# Mutating a minibinder against an Enterobacterales sugar glycosyltransferase

The target is a sugar glycosyltransferase from Enterobacterales, or possibly one domain of it.

Target sequence: MDSIFKQLYRYTHARVMRHNENFWPYIAIQRADEDHIQKLSYCRKNVPLENLSDLHAKVSGDVTILATGPSINSLDLQKLSDTTFIGVNGAYHLRNNVKFSYYVIVDRGFVKQRANLVKDVLADKNLVLFTTVHCLNDMLKSVLLNDIQCRLAIIEDLSFKVFREKVMPYDYERYYREKNGIKIFPTEPRAGFSWDIRQGIFDAGTVAYWALQIAAWLGAHRILLAGVDMNNFDAPRFYESEGDKLPSFLSSNFESIIRPAFLHASRELGRANIKTYNLCLNSGLGDDIFEKTTPDVLFPQK

Starting binder: SDVEAKANDPDHVRRFLSALAGVKREFNLTNAQVYEVASLYYYWQLGDEEAKREFQEKYGDALLDALERYGGDGVRFL

Computed backbone of the complex, before any changes:
Amino acid sequence: MDSIFKQLYRYTHARVMRHNENFWPYIAIQRADEDHIQKLSYCRKNVPLENLSDLHAKVSGDVTILATGPSINSLDLQKLSDTTFIGVNGAYHLRNNVKFSYYVIVDRGFVKQRANLVKDVLADKNLVLFTTVHCLNDMLKSVLLNDIQCRLAIIEDLSFKVFREKVMPYDYERYYREKNGIKIFPTEPRAGFSWDIRQGIFDAGTVAYWALQIAAWLGAHRILLAGVDMNNFDAPRFYESEGDKLPSFLSSNFESIIRPAFLHASRELGRANIKTYNLCLNSGLGDDIFEKTTPDVLFPQK
Amino acid sequence: SDVEAKANDPDHVRRFLSALAGVKREFNLTNAQVYEVASLYYYWQLGDEEAKREFQEKYGDALLDALERYGGDGVRFL
């Protein structure tokens, strides 16, 4: 059943705008000159946002991206304690073992299926949550704006910018070729890497890839990937049981989208002298993409 | 709320869209103005006094009267 506003939006906009149909008039935005969302309101109430420019190069040192593959269970996280943690999705189950400075939630299915964990993330005053307007709109259906204690940083998928037309990967070069800091790879379908997340982020079928671009924006000197296994796509995540796991499209997307994107991104990071390690020794991402190592090797005195 | 339920009711939706079309023609509104009229009226009916003031300043009582004339009771959210 479609609301008045959804129907009115569809009546007055082309199909390429359909990803916006649940926003108006509940969501309103104002963009800065750099095209990032500077102001956001929900139901005519202001949503306080972090300025993405203020987050640029804020970190000095090592960044650990803590994803959700089962290899997390084998890691000595205390050896990583002096790194800056970026958590994604369900990694917040580890909140008693690590302190998250940054967090990434861009999966609308996760917001819907793990609502209680999302509420816990939103209540953490010590982190900056990077999320999309699509995810935030879904969160605000069950969480009051005034109950959000974390700081919010709005990012966008370059294919689905708010109140803009959808951009398919085959059109990335037409729309984004002239943008500074946007690198488009000669992959099929097209992938890319955004050095300037104010303009948007390339999705490559996994939140870990969003976090990689965010880590670069934050100024990481080295990036450590934890829980990016890509080797047993039917296995539950470290916090799931077999009967409780959410669906994943990693197996169908790995060879066509995920691996090519990470391969080209590793070359971009290398050119920028950002060493990136994979802490999953049997990861499906090979050593030619990111060198595999352990916390013991990187931090032998801890 | 009853207001949110009414915004999803098929008979209300049809009547409200028809009323907006009538107002658009009578006042020669752009699509952007139709959006604003619909949004401000909705939030006004939810009790947003700033939305009410903005509607009255930009569009006046003549447009409100027309909206209710074209839609009758079917355009009210309450």

All structures and binding effects here are computed predictions, not laboratory measurements.

## Glu50 to Asp

The Glu50 to Asp candidate is predicted to bind about as well as the starting binder, which remains the working design. On the binder's fourth helix, either acid only grazes the target's Arg44, which may be why shortening it matters little. Nearby, binder Glu54 loses its salt bridge to that arginine, while Asp48 gains packing against it.

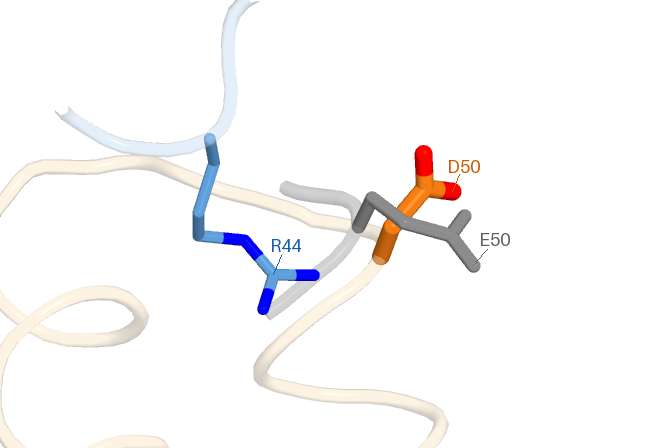
Glu50 to Asp beside target Arg44, with the old side chain gray, the new one orange and the target blue. Dashes in these pictures mark polar contacts in a single prediction; the text counts only contacts that most of the models share.

## Tyr43 to Ile

With Tyr43 to Ile, the prediction is much looser binding. From the binder's third helix, tyrosine hydrogen-bonds to the backbone of target Pro25 and lies against Pro25, Cys43 and Arg44. Isoleucine has neither its reach nor its hydroxyl, a plausible reason that no reliable bound arrangement emerges.

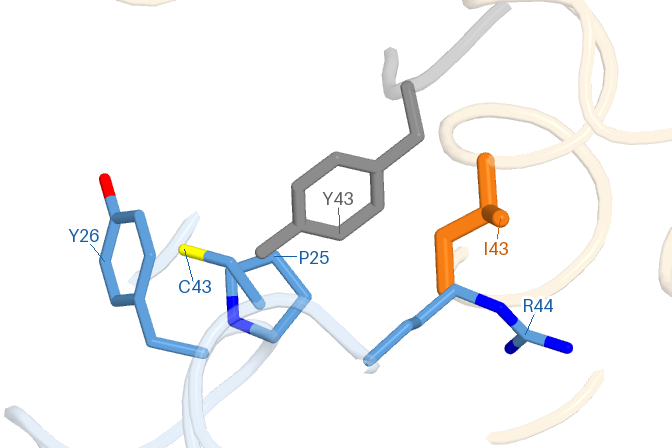
Tyr43 to Ile, with target Pro25, Tyr26, Cys43 and Arg44.

## Asn28 to Lys, Ser39 to Leu, Asp65 to Ala

When Asn28 to Lys, Ser39 to Leu and Asp65 to Ala are modeled, the complex is destabilized and its geometry becomes uncertain. Of the original three residues, only Ser39 on the third helix steadily touches the target, at Pro25. Leucine may crowd that spot, though the other mutations could contribute.

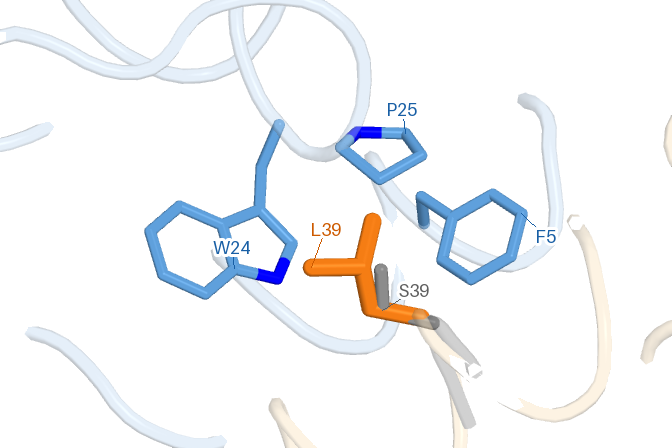
Ser39 to Leu, with target Phe5, Trp24 and Pro25.

## Ser39 to Phe, Phe77 to Ser

Combining Ser39 to Phe with Phe77 to Ser gives a far weaker predicted binder that cannot be placed with confidence. A large ring replaces the serine beside target Pro25, while a binder loop loses the ring that rests on target Ile4. Either crowding or lost hydrophobic cover could be responsible.

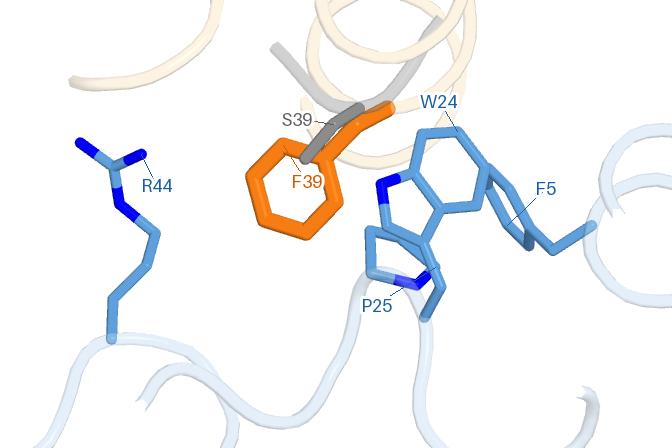
Ser39 to Phe, with target Phe5, Trp24, Pro25 and Arg44.

## Ser39 to Leu, Glu50 to Asp

For Ser39 to Leu with Glu50 to Asp, binding is expected to be much looser, with no dependable docking. Asp50 alone is roughly neutral, so suspicion falls on the leucine. Every candidate that enlarges residue 39 has fared worse, suggesting little room beside target Pro25.

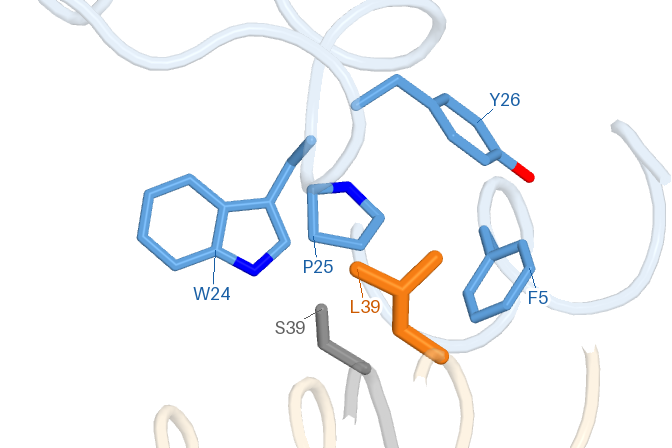
Ser39 to Leu, with target Phe5, Trp24, Pro25 and Tyr26.

## Ala7 to Leu, His12 to Phe, Leu78 to Val

Ala7 to Leu, His12 to Phe and Leu78 to Val stabilize the modeled complex, and all three enter the working design.

On the binder's first helix, Leu7 keeps alanine's backbone hydrogen bond to target Ile4 and adds packing against Ile4 and Phe5. On the second, Phe12 settles against Ile4, which histidine only brushes. Loop residue 78 makes no lasting contact either way. Covering more hydrophobic target surface probably helps, but no mutation can take sole credit.

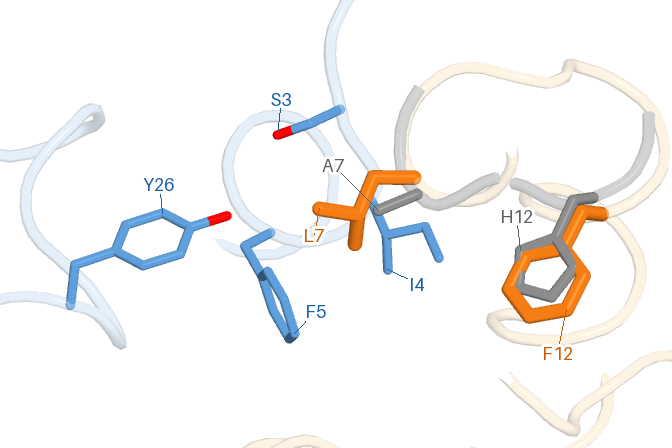
Ala7 to Leu and His12 to Phe, with target Ser3, Ile4, Phe5 and Tyr26.

## Tyr42 to Met

The Tyr42 to Met candidate is predicted to bind far more weakly than the working design, and its placement is unreliable. The third-helix tyrosine sits against target Phe5 and Tyr26. Flexible methionine is hydrophobic too, but presumably cannot give those aromatic neighbors the same broad, rigid surface.

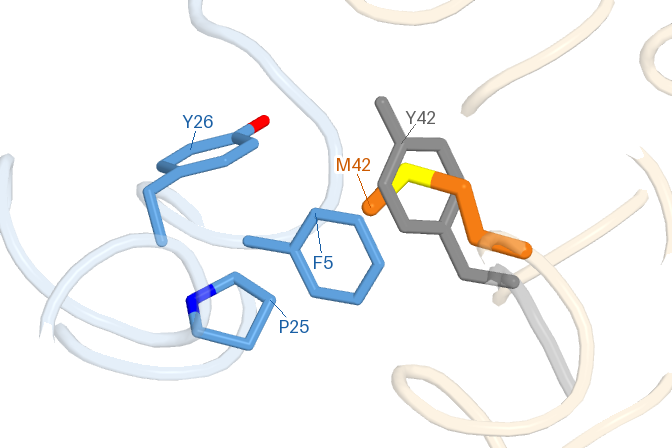
Tyr42 to Met, with target Phe5, Pro25 and Tyr26.

## Leu17 to Phe, Ala38 to Phe, Glu50 to Tyr

With Leu17 to Phe, Ala38 to Phe and Glu50 to Tyr, the prediction is looser binding. Second-helix residue 17 extends its reach from target Leu8 to Ile4, Gln7 and Tyr11. Third-helix residue 38, already against target Trp24, adds Ile4, Phe5 and Leu8, while residue 50 stays peripheral.

However, binder Phe12 and Phe77 both lose their packing on Ile4. The new rings may displace useful contacts as they make their own.

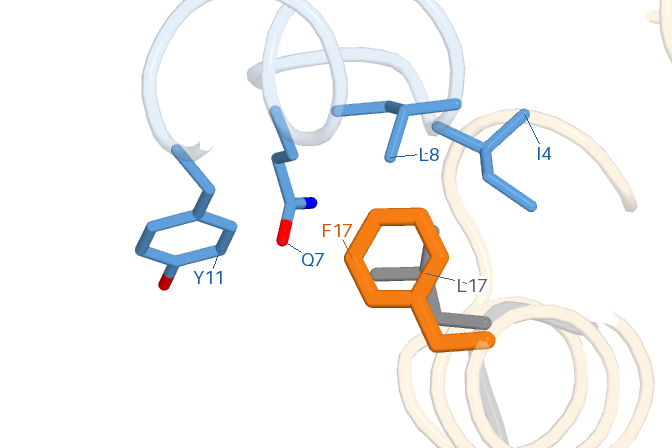
Leu17 to Phe, with target Ile4, Gln7, Leu8 and Tyr11.

## Leu7 to Lys, Asn8 to His

When Leu7 to Lys and Asn8 to His are modeled, the complex is stabilized, and this candidate becomes the working design.

Lysine preserves leucine's contacts with target Ile4 and Phe5 and adds a hydrogen bond to Tyr26, as suits a long carbon chain with a polar tip. Next door, histidine gives up a hydrogen bond to the backbone of target Ser3 but rests against both Asp2 and Ser3. Binder Leu17 gains contact with target Ile4 as Phe12 and Phe77 lose it.

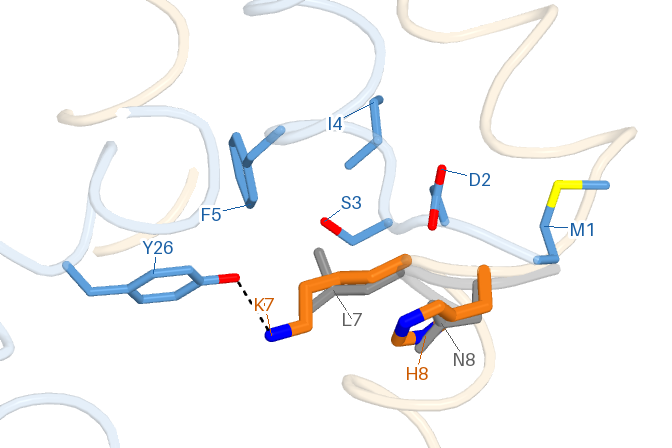
Leu7 to Lys and Asn8 to His, with target Met1 through Phe5 and Tyr26.

## Lys7 to Asn, Phe77 to Ala

The candidate carrying Lys7 to Asn and Phe77 to Ala is a weaker predicted binder. Asparagine holds on to target Ile4 but loses Phe5 and Tyr26, probably because it is too short. Alanine also removes the loop's faint contact with Phe5, so the cost may be shared.

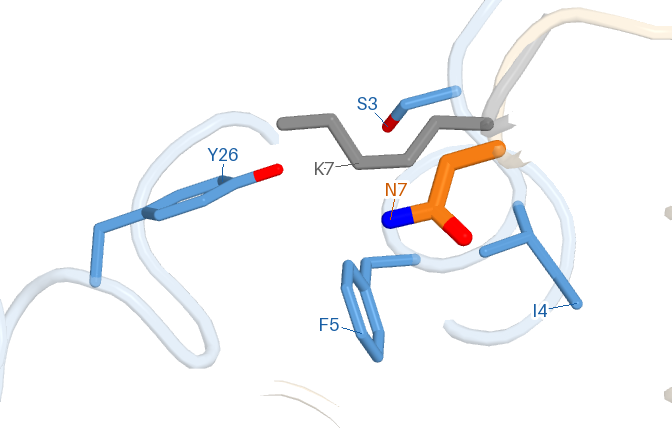
Lys7 to Asn, with target Ser3, Ile4, Phe5 and Tyr26.

## Tyr42 to Ile, Tyr43 to Phe

For Tyr42 to Ile with Tyr43 to Phe, much looser binding is expected, and no convincing complex emerges. Residue 42 loses the ring that meets target Phe5 and Tyr26, and residue 43 loses the hydroxyl that can bond to Pro25. Both positions are sensitive individually, so either loss could matter.

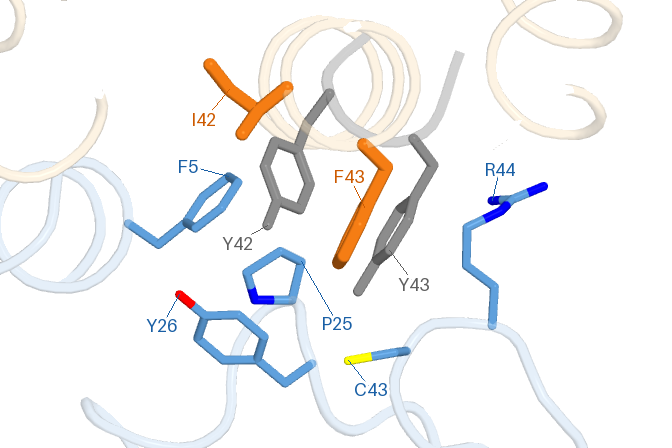
Tyr42 to Ile and Tyr43 to Phe, with target Phe5, Pro25, Tyr26, Cys43 and Arg44.

## Lys7 to Leu, His8 to Asn, Val75 to Ile

Lys7 to Leu, His8 to Asn and Val75 to Ile destabilize the modeled complex. Reverting the first helix removes the hydrogen bond to target Tyr26 and the contact with Asp2, while loop residue 75 has no steady contact in either form. Binder Phe12 and Phe77 return to target Ile4, apparently without making up the difference.

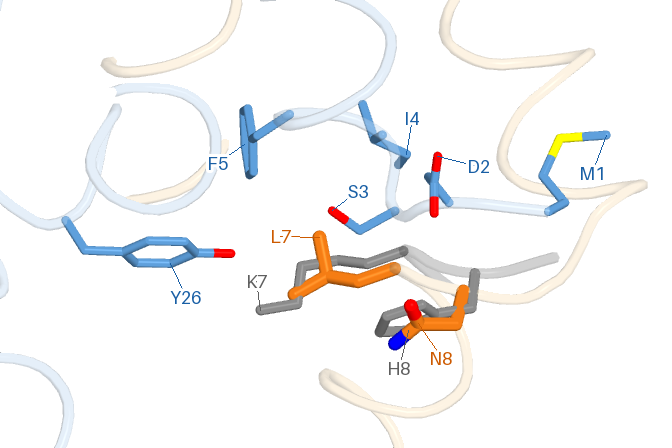
Lys7 to Leu and His8 to Asn, with target Met1 through Phe5 and Tyr26.

## His8 to Asn, Phe16 to Trp, Glu54 to Asp

The candidate with His8 to Asn, Phe16 to Trp and Glu54 to Asp is predicted to bind more weakly. Second-helix residue 16 still touches target Ile4, and fourth-helix residue 54 keeps its salt bridge to Arg44. The clearer changes lie elsewhere: residue 8 trades packing on target Asp2 and Ser3 for a hydrogen bond, and binder Lys7 and Leu17 stop packing against Ile4.

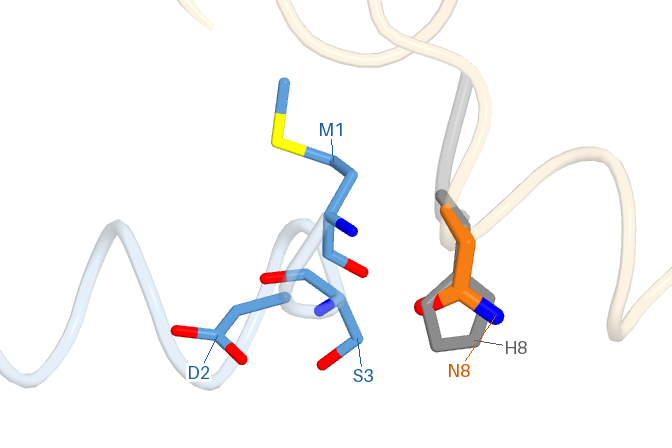
His8 to Asn, with target Met1, Asp2 and Ser3.

## His8 to Asn

With His8 to Asn alone, the prediction is looser binding, which isolates the value of histidine. Asparagine touches target Ser3 and hydrogen-bonds to its backbone, but misses Asp2. Binder Phe12 also replaces Leu17 against target Ile4. Histidine's broader contact seems to be worth more here than an extra hydrogen bond.

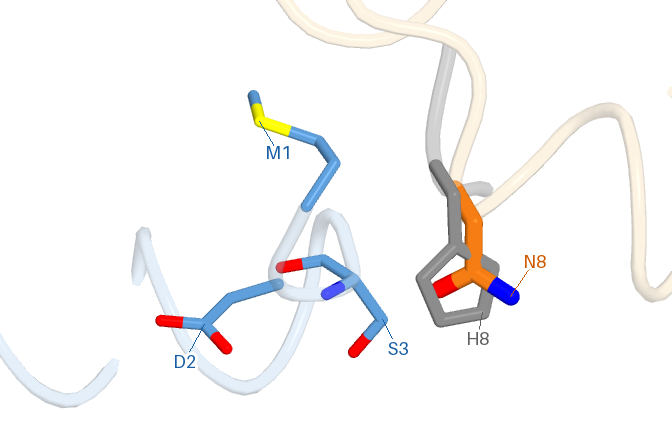
His8 to Asn, beside target Met1, Asp2 and Ser3.

## Ala38 to Val, Tyr43 to Met

When Ala38 to Val and Tyr43 to Met are modeled, the complex is destabilized. Valine keeps target Trp24 and adds Phe5. Methionine reaches the same target residues as tyrosine but loses the hydrogen bond to Pro25. That missing bond is a plausible cause, although crowding by valine cannot be excluded.

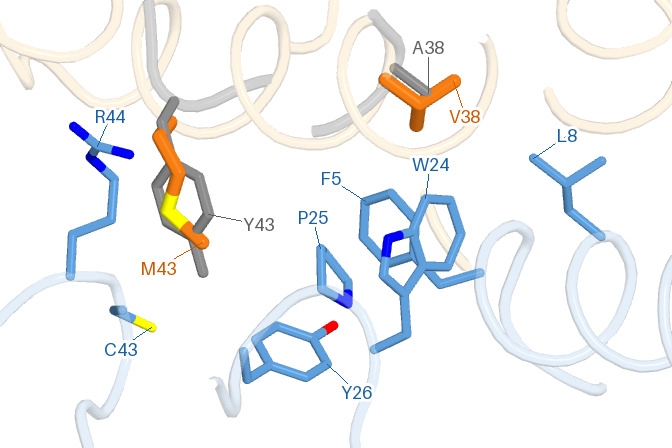
Ala38 to Val and Tyr43 to Met, with target residues including Phe5, Trp24, Pro25 and Arg44.

## Lys7 to Arg, Phe16 to Asp

Pairing Lys7 to Arg with Phe16 to Asp gives a far weaker predicted binder. Arginine preserves the charge but none of lysine's steady contacts, not even the backbone hydrogen bond. Aspartate still touches target Ile4, putting a charge against a hydrophobic side chain. Either mutation could unsettle this end of the interface.

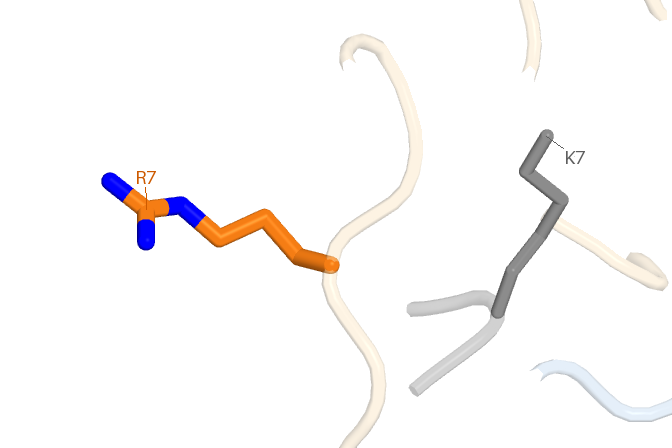
Lys7 to Arg, with the old binder laid onto the new pose and no target residue close enough to draw.

## Tyr35 to Met

With Tyr35 to Met, the prediction is tighter binding, and the mutation joins the working design. This third-helix tyrosine lies against target Leu8, Thr12, His13 and Trp24, hydrogen-bonding to Thr12 and His13. Methionine gives up those bonds and nestles against Tyr9, His13 and Trp24. Binder Asn31 picks up target Thr12, while Ala38 loses Trp24.

A flexible chain may fit this patch better, and hydrogen bonds can be worth little once the cost of shedding water is paid. The contacts alone do not settle the reason.

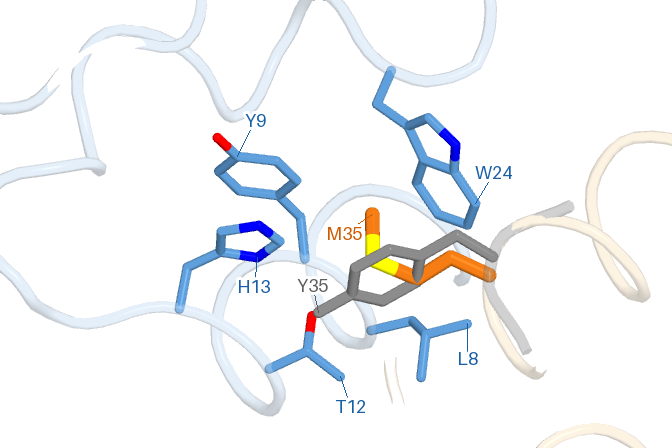
Tyr35 to Met, with target Leu8, Tyr9, Thr12, His13 and Trp24.

## What this target wants from a binder

The best design carries Ala7 to Lys, Asn8 to His, His12 to Phe, Tyr35 to Met and Leu78 to Val. It is predicted to bind far better than the start, with a confidently modeled interface.

Final binder: SDVEAKKHDPDFVRRFLSALAGVKREFNLTNAQVMEVASLYYYWQLGDEEAKREFQEKYGDALLDALERYGGDGVRFV

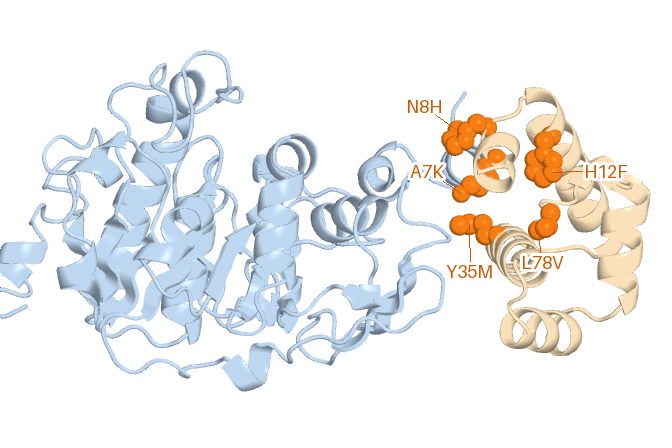
The final complex, with the target pale blue, the binder pale orange and side chains that differ from the start as orange spheres.

The predictions favor hydrophobic cover for target Ile4, supplied by binder Val13, Phe16 and Leu17. They favor lysine at position 7, linking target Ile4, Phe5 and Tyr26, and histidine over asparagine at position 8, against target Asp2 and Ser3.

On the binder's third helix, they favor methionine at 35, small serine at 39, and tyrosines at 42 and 43, the first for aromatic packing and the second apparently also for its hydrogen bond to target Pro25. Binder Asp48 and Glu54 pair with target Arg44, though neither charge is ever removed to test its worth.

The predictions argue against enlarging residue 39 or replacing either tyrosine. More tentatively, since these mutations come only in combinations, they discourage extra bulk at 17 and 38, a charge at 16, and asparagine or arginine at 7.